The binder, a nanobody, covered a surface of short strands and adjoining loops on serine hydroxymethyltransferase from an unclassified Bosea (the sequence may be just one domain). Every structure and outcome here was computed, and nothing was measured. Numbering is sequential along each chain, with no antibody scheme.

Target: MPDKQAIEIPVVRVASVEVSGDPTHDSLITFSTEADTDVVLRLPPTVVAELEALLARASLEQAKRLPKQ

Starting nanobody: EVQLLESGGGLVQPGGSLRLSCAASGRTSSIKRMGWFRQAPGKGREFVATIFWSGGTTYYGDSVKGRFTISRDNSKNTAYLQMNSLRAEDTAVYYCAATTEYPVYLDAADSYDYWGQGTQVTVSS

Predicted structure:
Amino acid sequence: MPDKQAIEIPVVRVASVEVSGDPTHDSLITFSTEADTDVVLRLPPTVVAELEALLARASLEQAKRLPKQ
Amino acid sequence: EVQLLESGGGLVQPGGSLRLSCAASGRTSSIKRMGWFRQAPGKGREFVATIFWSGGTTYYGDSVKGRFTISRDNSKNTAYLQMNSLRAEDTAVYYCAATTEYPVYLDAADSYDYWGQGTQVTVSS
């Protein structure tokens, strides 16, 4: 078996984030592309929490490298 | 303004099938989602299914997943609900709903701005 391959999809904006009133259900994130096809990610709640945490950490690391004002 | 007109309700035996239609008119180019809710006597409205107008991505309530299919026909501005393997607990008034904004809660009734009049579905055991 070959190694797992990555798919790179250039996105231009986050069109929506849609959730369920039931916190055990999946959420949907829609990204727009320049092509005719948008991308929809279906995320279980645990993956949403992981994404939130990883994005927050990345943002904090970026802030440490910016000039202070 | 968006107007919704439902059709296809009726009486059906358990295990049977029924297809509901919801024709949209007015400013239909603004629609982001169309969906179906249902209300049994003495109960609140229950989420059934919703479809993303642009990409066709679907989302289903737990009680109907695997038995109901939401779809749409862009050329007719119409959403459909194919209901298979019907059960007595599916008896309800079914409402078509639409929103022109992406909802935060895709399965909450108050996320949808436009509503049809409802069509009765009765599953007789």
């Amino acid at each position: 078996m070959p190694d797992k391959q990555a798919i790179e999809i250039p996105v231009v904006r986050v069109a929506s984030v849609e959730v369920s009133g039931d916190p055990t259900h999946d959420s949907l994130i829609t990204f727009s592309t320049e092509a005719d096809t948008d991308v929809v990610l279906r995320l279980p709640p645990t993956v949403v929490a992981e994404l939130e945490a990883l994005l927050a950490r990345a943002s904090l690391e970026q802030a440490k490298r910016l000039p202070k004002q | 303004e968006v107007q919704l007109l439902e059709s296809g309700g009726g009486l059906v035996q358990p295990g049977g099938s029924l297809r509901l239609s919801c024709a949209a008119s007015g400013r239909t180019s603004s629609i982001k989602r169309m969906g179906w809710f249902r209300q049994a006597p003495g109960k609140g409205r229950e989420f059934v299914a919703t479809i993303f107008w642009s990409g066709g991505t679907t989302y289903y309530g737990d009680s109907v997943k695997g038995r109901f299919t939401i779809s749409r026909d862009n050329s007719k501005n119409t959403a459909y609900l194919q209901m298979n393997s019907l059960r007595a607990e599916d008896t309800a008034v079914y409402y078509c709903a639409a929103t022109t904004e992406y909802p935060v809660y895709l399965d909450a009734a108050d996320s949808y701005d436009y509503w049809g009049q409802g069509t009765q579905v009765t599953v007789s055991s």

At the start, the nanobody's CDR3 ran along target residues S16 to G21, with V104 and L106 making backbone hydrogen bonds to the target's V19. CDR2 lay against the target's D26, L28, V40 and R42, and CDR1 reached its E18. All mutations below were in the nanobody.

## Variant 1: S54->R and Y102->R

S54 in CDR2 had no steady contact, and Y102 in CDR3 rested on the target's S16. With both mutations in place, predicted binding was stronger than at the start, and both were kept. R54 formed a salt bridge with target D36. R102 formed another with D38, lay against A15 and hydrogen-bonded to S16. Pairing with these acids probably helped, though the credit could not be divided.

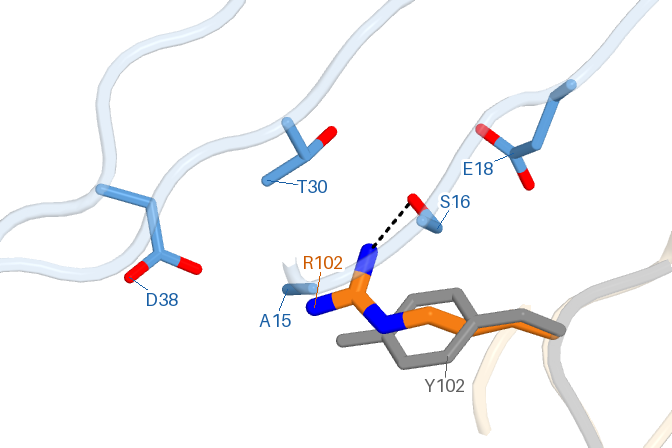
Y102->R near target A15, S16 and D38, with the old side chain gray, the new one orange and target residues blue. Dashes in these pictures mark polar contacts in a single prediction; a bond that most other predictions lack is treated as absent in the text.

## Variant 2: Y105->I

Y105 in CDR3 lay across the target's V19, S20 and G21. Carrying isoleucine instead, the nanobody rose in predicted affinity, making this the best design so far. I105 only grazed those residues, so the contacts do not explain the gain.

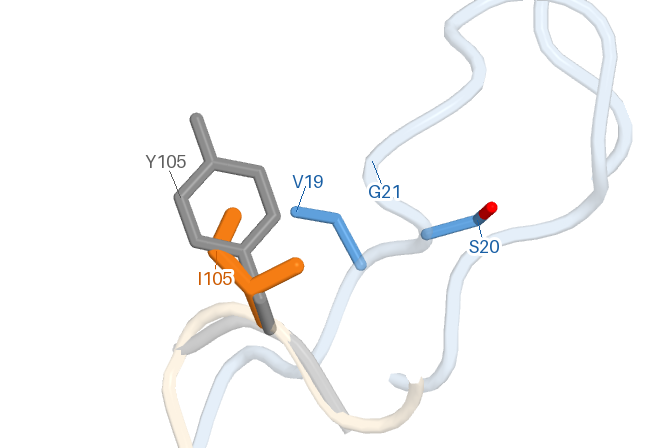
Y105->I beside target V19, S20 and G21.

## Variant 3: R102->Y

R102 was now touching and hydrogen-bonding to target S16. Restoring tyrosine seemed to hurt predicted binding, so arginine stayed. Y102 kept the contact but lost the hydrogen bond and the positive charge, which probably suited this acidic neighborhood. The nanobody's framework residue D62 also came close to the like-charged target D22.

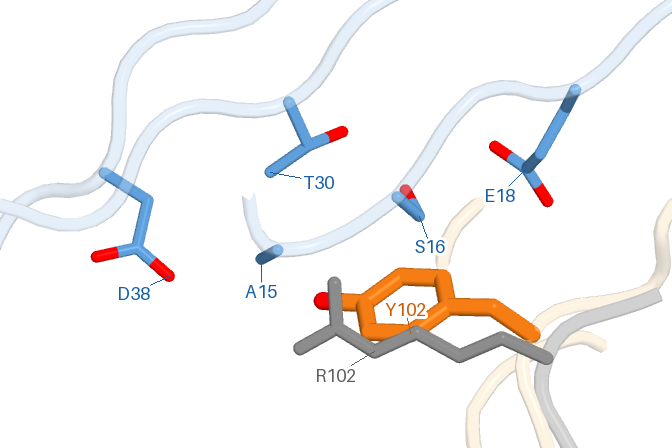
R102->Y near target S16, E18 and D38.

## Variant 4: Y59->E

Y59 in CDR2 rested on target D26 and L28 and hydrogen-bonded to the D26 backbone. The mutation was predicted to be strongly affinity-reducing and was dropped. E59 found a salt bridge with target R42, which apparently could not replace the tyrosine's contacts. The nanobody's R102 also lost its hydrogen bond, and its D62 again approached target D22.

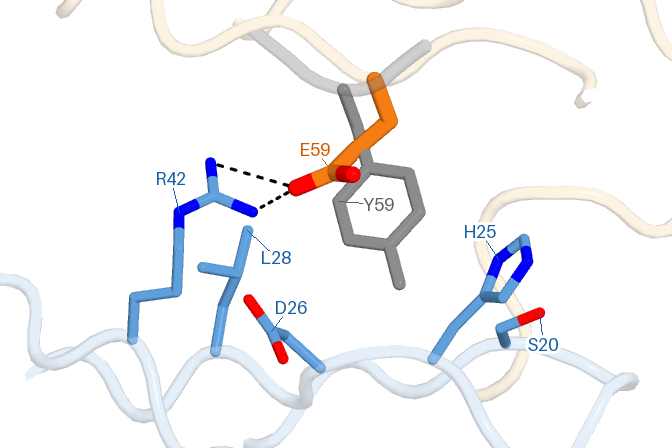
Y59->E among target D26, L28 and R42.

## Variant 5: F52->R and R102->Y

F52 in CDR2 had no steady contact, while R102 hydrogen-bonded to target S16. After both mutations, the nanobody showed a predicted gain over the best design so far and replaced it. R52 took over the hydrogen bond to S16, formed a salt bridge with target E18 and leaned on T30. The nanobody's Y102 touched S16, and its R54 paired with target D38. Since R102->Y alone had been unfavorable, the gain likely came from F52->R.

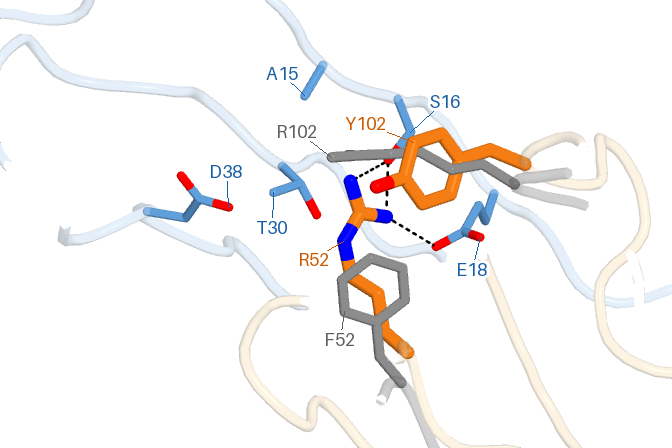
F52->R and R102->Y around target S16, E18, T30 and D38.

## Variant 6: R33->Y

R33 in CDR1 formed a salt bridge with target E18. In the predictions, tyrosine appeared to compromise binding severely, and it was not kept. Y33 merely lay against E18, and the nanobody's R52 switched from E18 to target D38. Losing both charged partners of E18 probably outweighed the new contacts, which included a bridge from R54 to target D36.

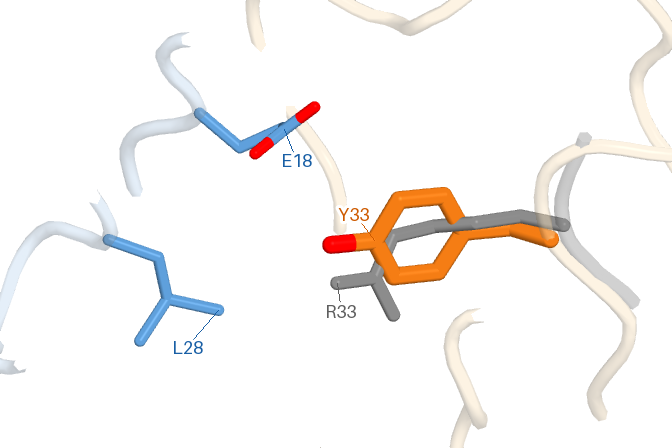
R33->Y beside target E18 and L28.

## Variant 7: R33->H and R54->T

R33 and R54 were paired with target E18 and D38, respectively. With these mutations, modelled binding was far weaker than for the best design so far. H33 hydrogen-bonded to E18, T54 hardly reached D38, and the nanobody's Y59 no longer rested on target D26. Trading two salt bridges for largely neutral side chains was the likely cost.

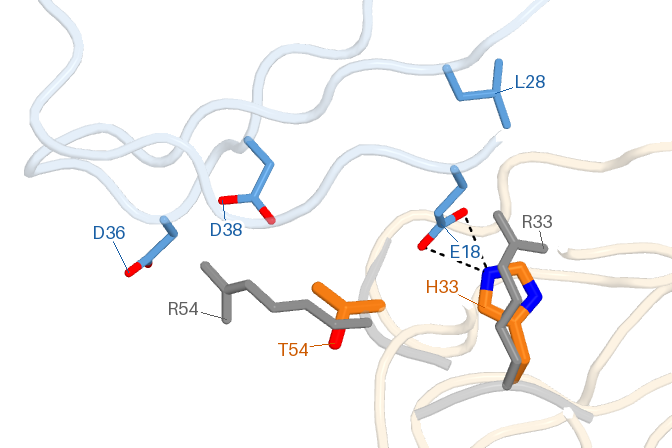
R33->H and R54->T near target E18, D36 and D38.

## Variant 8: Y102->K and D107->E

Y102 touched target S16, while D107 in CDR3 sat against S20 and hydrogen-bonded to it and to the G21 backbone. Expected affinity fell steeply when the nanobody carried both mutations. The complex could not be modelled reliably, so neither mutation could be singled out.

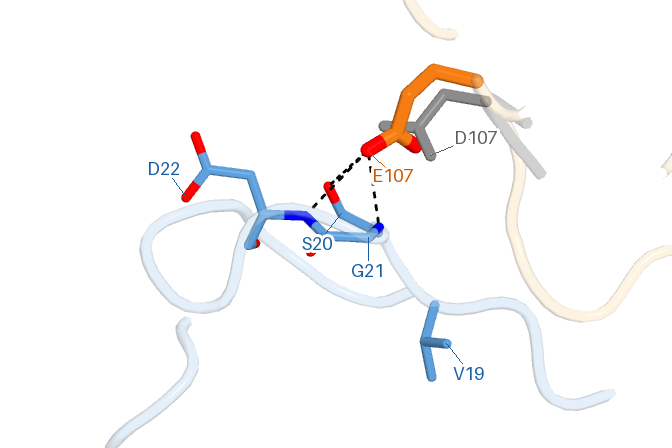
D107->E by target V19 to D22.

## Variant 9: Y102->S and I105->L

Y102 rested on target S16, and I105 skimmed V19 to G21. The pair seemed to hurt predicted binding. S102 scarcely reached the target, L105 remained peripheral, and the nanobody's R52 left target S16 and E18 for D38. The tyrosine may have helped hold R52 in position, although it was not changed alone.

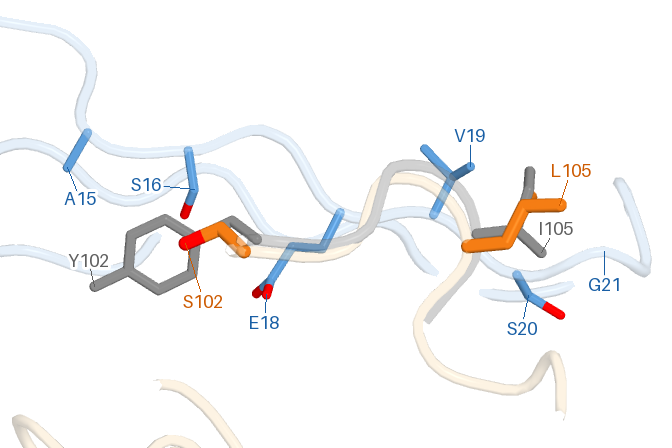
Y102->S and I105->L along target A15, S16 and E18 to G21.

## Variant 10: D107->S

D107 hydrogen-bonded to both S20 and G21 in the target loop. Serine was computed to be strongly affinity-reducing. It kept the bond to the G21 backbone but lost S20, and new contacts from the nanobody's Y59 and D62 did not compensate. This single mutation suggested that the loop needed the aspartate's hold on both residues.

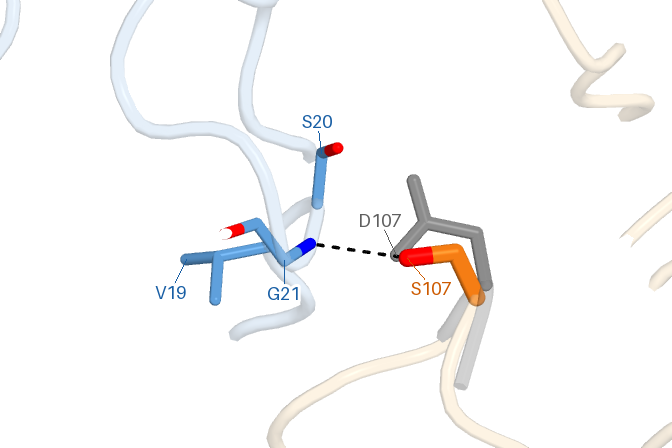
D107->S beside target V19, S20 and G21.

## Variant 11: Y59->K and L106->V

Y59 covered target D26 and L28, while L106 in CDR3 touched E18 and L28. After these mutations, the nanobody showed a large predicted loss in affinity. K59 turned toward target S20 and H25. V106 kept its backbone bond to V19 but fell short of L28, and the nanobody's T58 lost its backbone bond to target R42. Stripping two contacts from the hydrophobic L28 plausibly contributed.

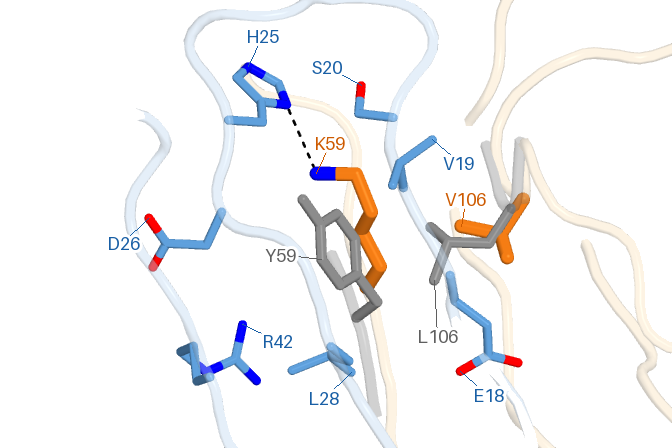
Y59->K and L106->V around target E18, S20, H25 and L28.

## Variant 12: Y59->P and D107->N

Y59 and D107 hydrogen-bonded to the target backbone at D26 and G21, respectively. Together the mutations appeared to compromise modelled binding badly. No trustworthy arrangement of the complex emerged. Proline removes the ring and constrains the backbone, while asparagine removes the charge, so either could have been responsible.

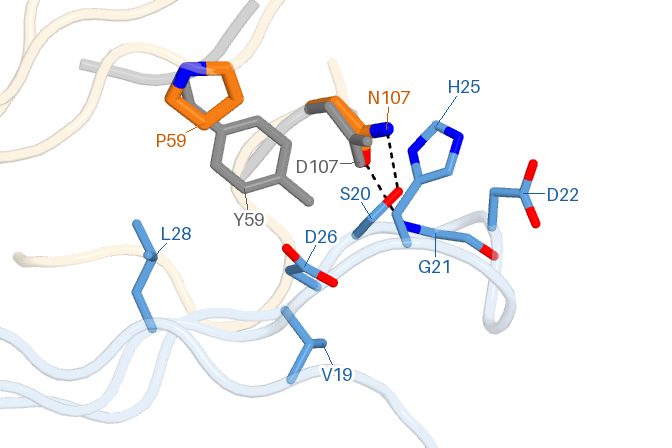
Y59->P and D107->N near target S20, G21, D26 and L28.

## Variant 13: P103->Y

P103 in CDR3 only brushed target V17 and E18. With tyrosine there, predicted binding was far weaker than for the best design so far. The nanobody could not be placed with confidence. Proline may have shaped the loop for the backbone pairing that begins at neighboring V104.

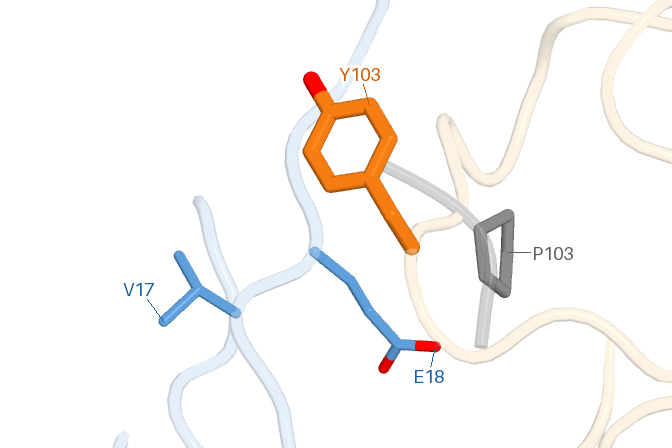
P103->Y near target V17 and E18, with the variant laid onto the earlier design's pose.

## Variant 14: R52->K and T57->S

R52 engaged target S16, E18 and T30, and T57 in CDR2 now leaned on L28. With both replaced, expected affinity fell. K52 engaged only T30, and S57 made little contact. Lysine kept the charge but perhaps lacked arginine's ability to span S16 and E18, though threonine's lost methyl group could also have mattered.

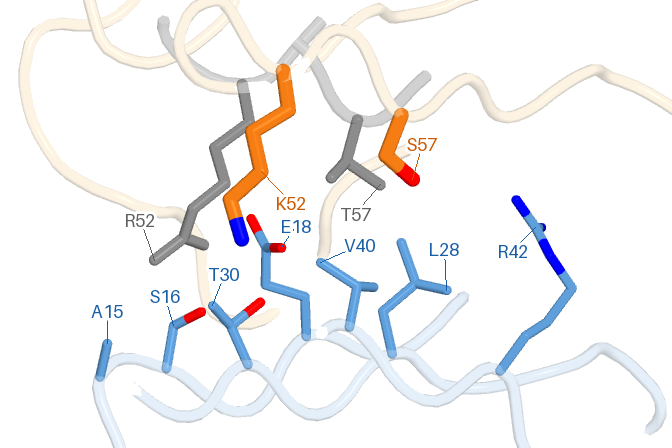
R52->K and T57->S near target S16, E18, L28 and T30.

## Variant 15: P103->V

P103 lay at the margin of target V17 and E18. Valine seemed to hurt predicted binding greatly, and again no dependable complex emerged. That a small side chain fared like tyrosine pointed to the loss of proline's rigidity more than to crowding.

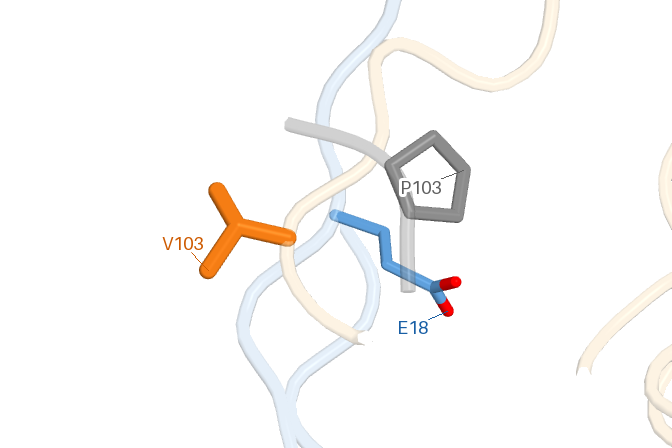
P103->V near target E18, with the variant laid onto the earlier design's pose.

## Variant 16: R52->N and V104->L

R52 linked target S16, E18 and T30, while V104 paired with V19 through its backbone. The combination was predicted to be affinity-reducing. L104 preserved the pairing, but N52 held no lasting contact, and the nanobody's R54 no longer lay against target D38. The missing arginine was the likelier cause.

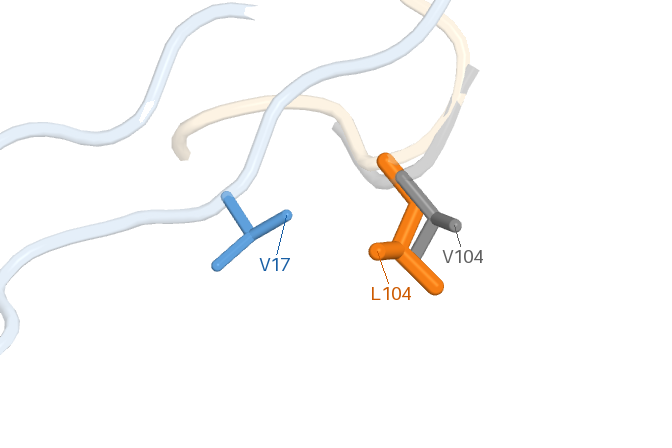
V104->L beside target V17.

## Variant 17: R52->Y and Y59->V

R52 bridged to target E18, and Y59 rested on D26 and L28. After both mutations, the nanobody showed a predicted loss relative to the best design so far. Y52 hydrogen-bonded to target D38 and touched V40, while V59 only grazed L28 and R42. The new contacts may have offset part of what was given up.

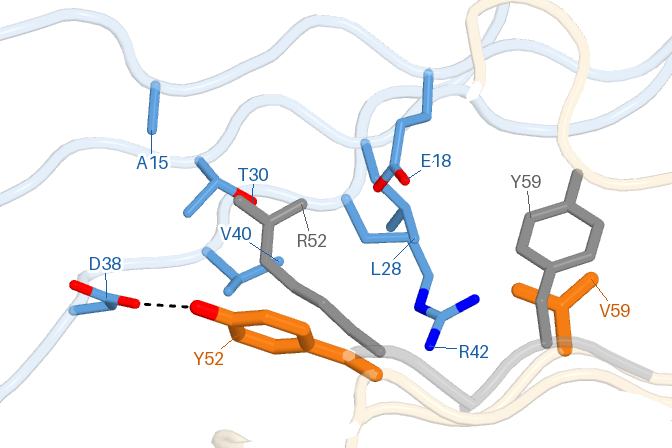
R52->Y and Y59->V among target E18, L28, D38 and V40.

## What this target wants

The best design overall was variant 5, carrying F52->R, S54->R and Y105->I. It was predicted to bind far better than the start, with a moderately confident interface.

Final nanobody: EVQLLESGGGLVQPGGSLRLSCAASGRTSSIKRMGWFRQAPGKGREFVATIRWRGGTTYYGDSVKGRFTISRDNSKNTAYLQMNSLRAEDTAVYYCAATTEYPVILDAADSYDYWGQGTQVTVSS

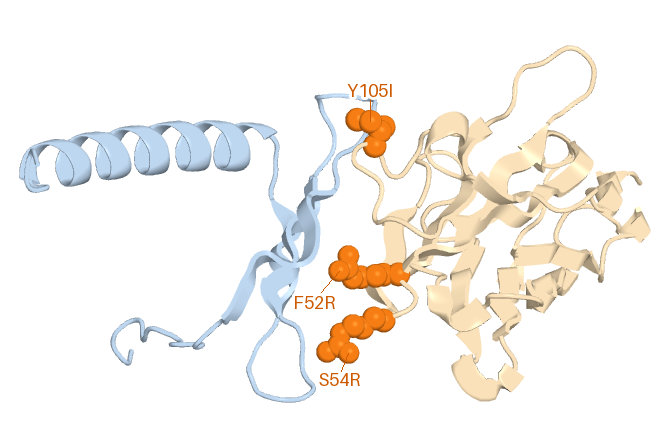
The final complex, with the target pale blue, the nanobody pale orange and side chains that differ from the start as orange spheres.

The predictions favored arginines facing the target's acids: nanobody R33 and R52 at E18, and R54 at D38. They favored tyrosine at 59 against target D26 and L28 and, less certainly, leucine at 106 beside L28. In CDR3, they favored proline at 103, backbone pairing with target V19, isoleucine over tyrosine at 105, and aspartate at 107 for target S20 and G21. Position 102 preferred arginine while F52 was present, but tyrosine served alongside R52.

The changes to avoid, by these predictions, were removing the charge at 33, replacing P103 or D107, and giving up Y59, even for a new salt bridge.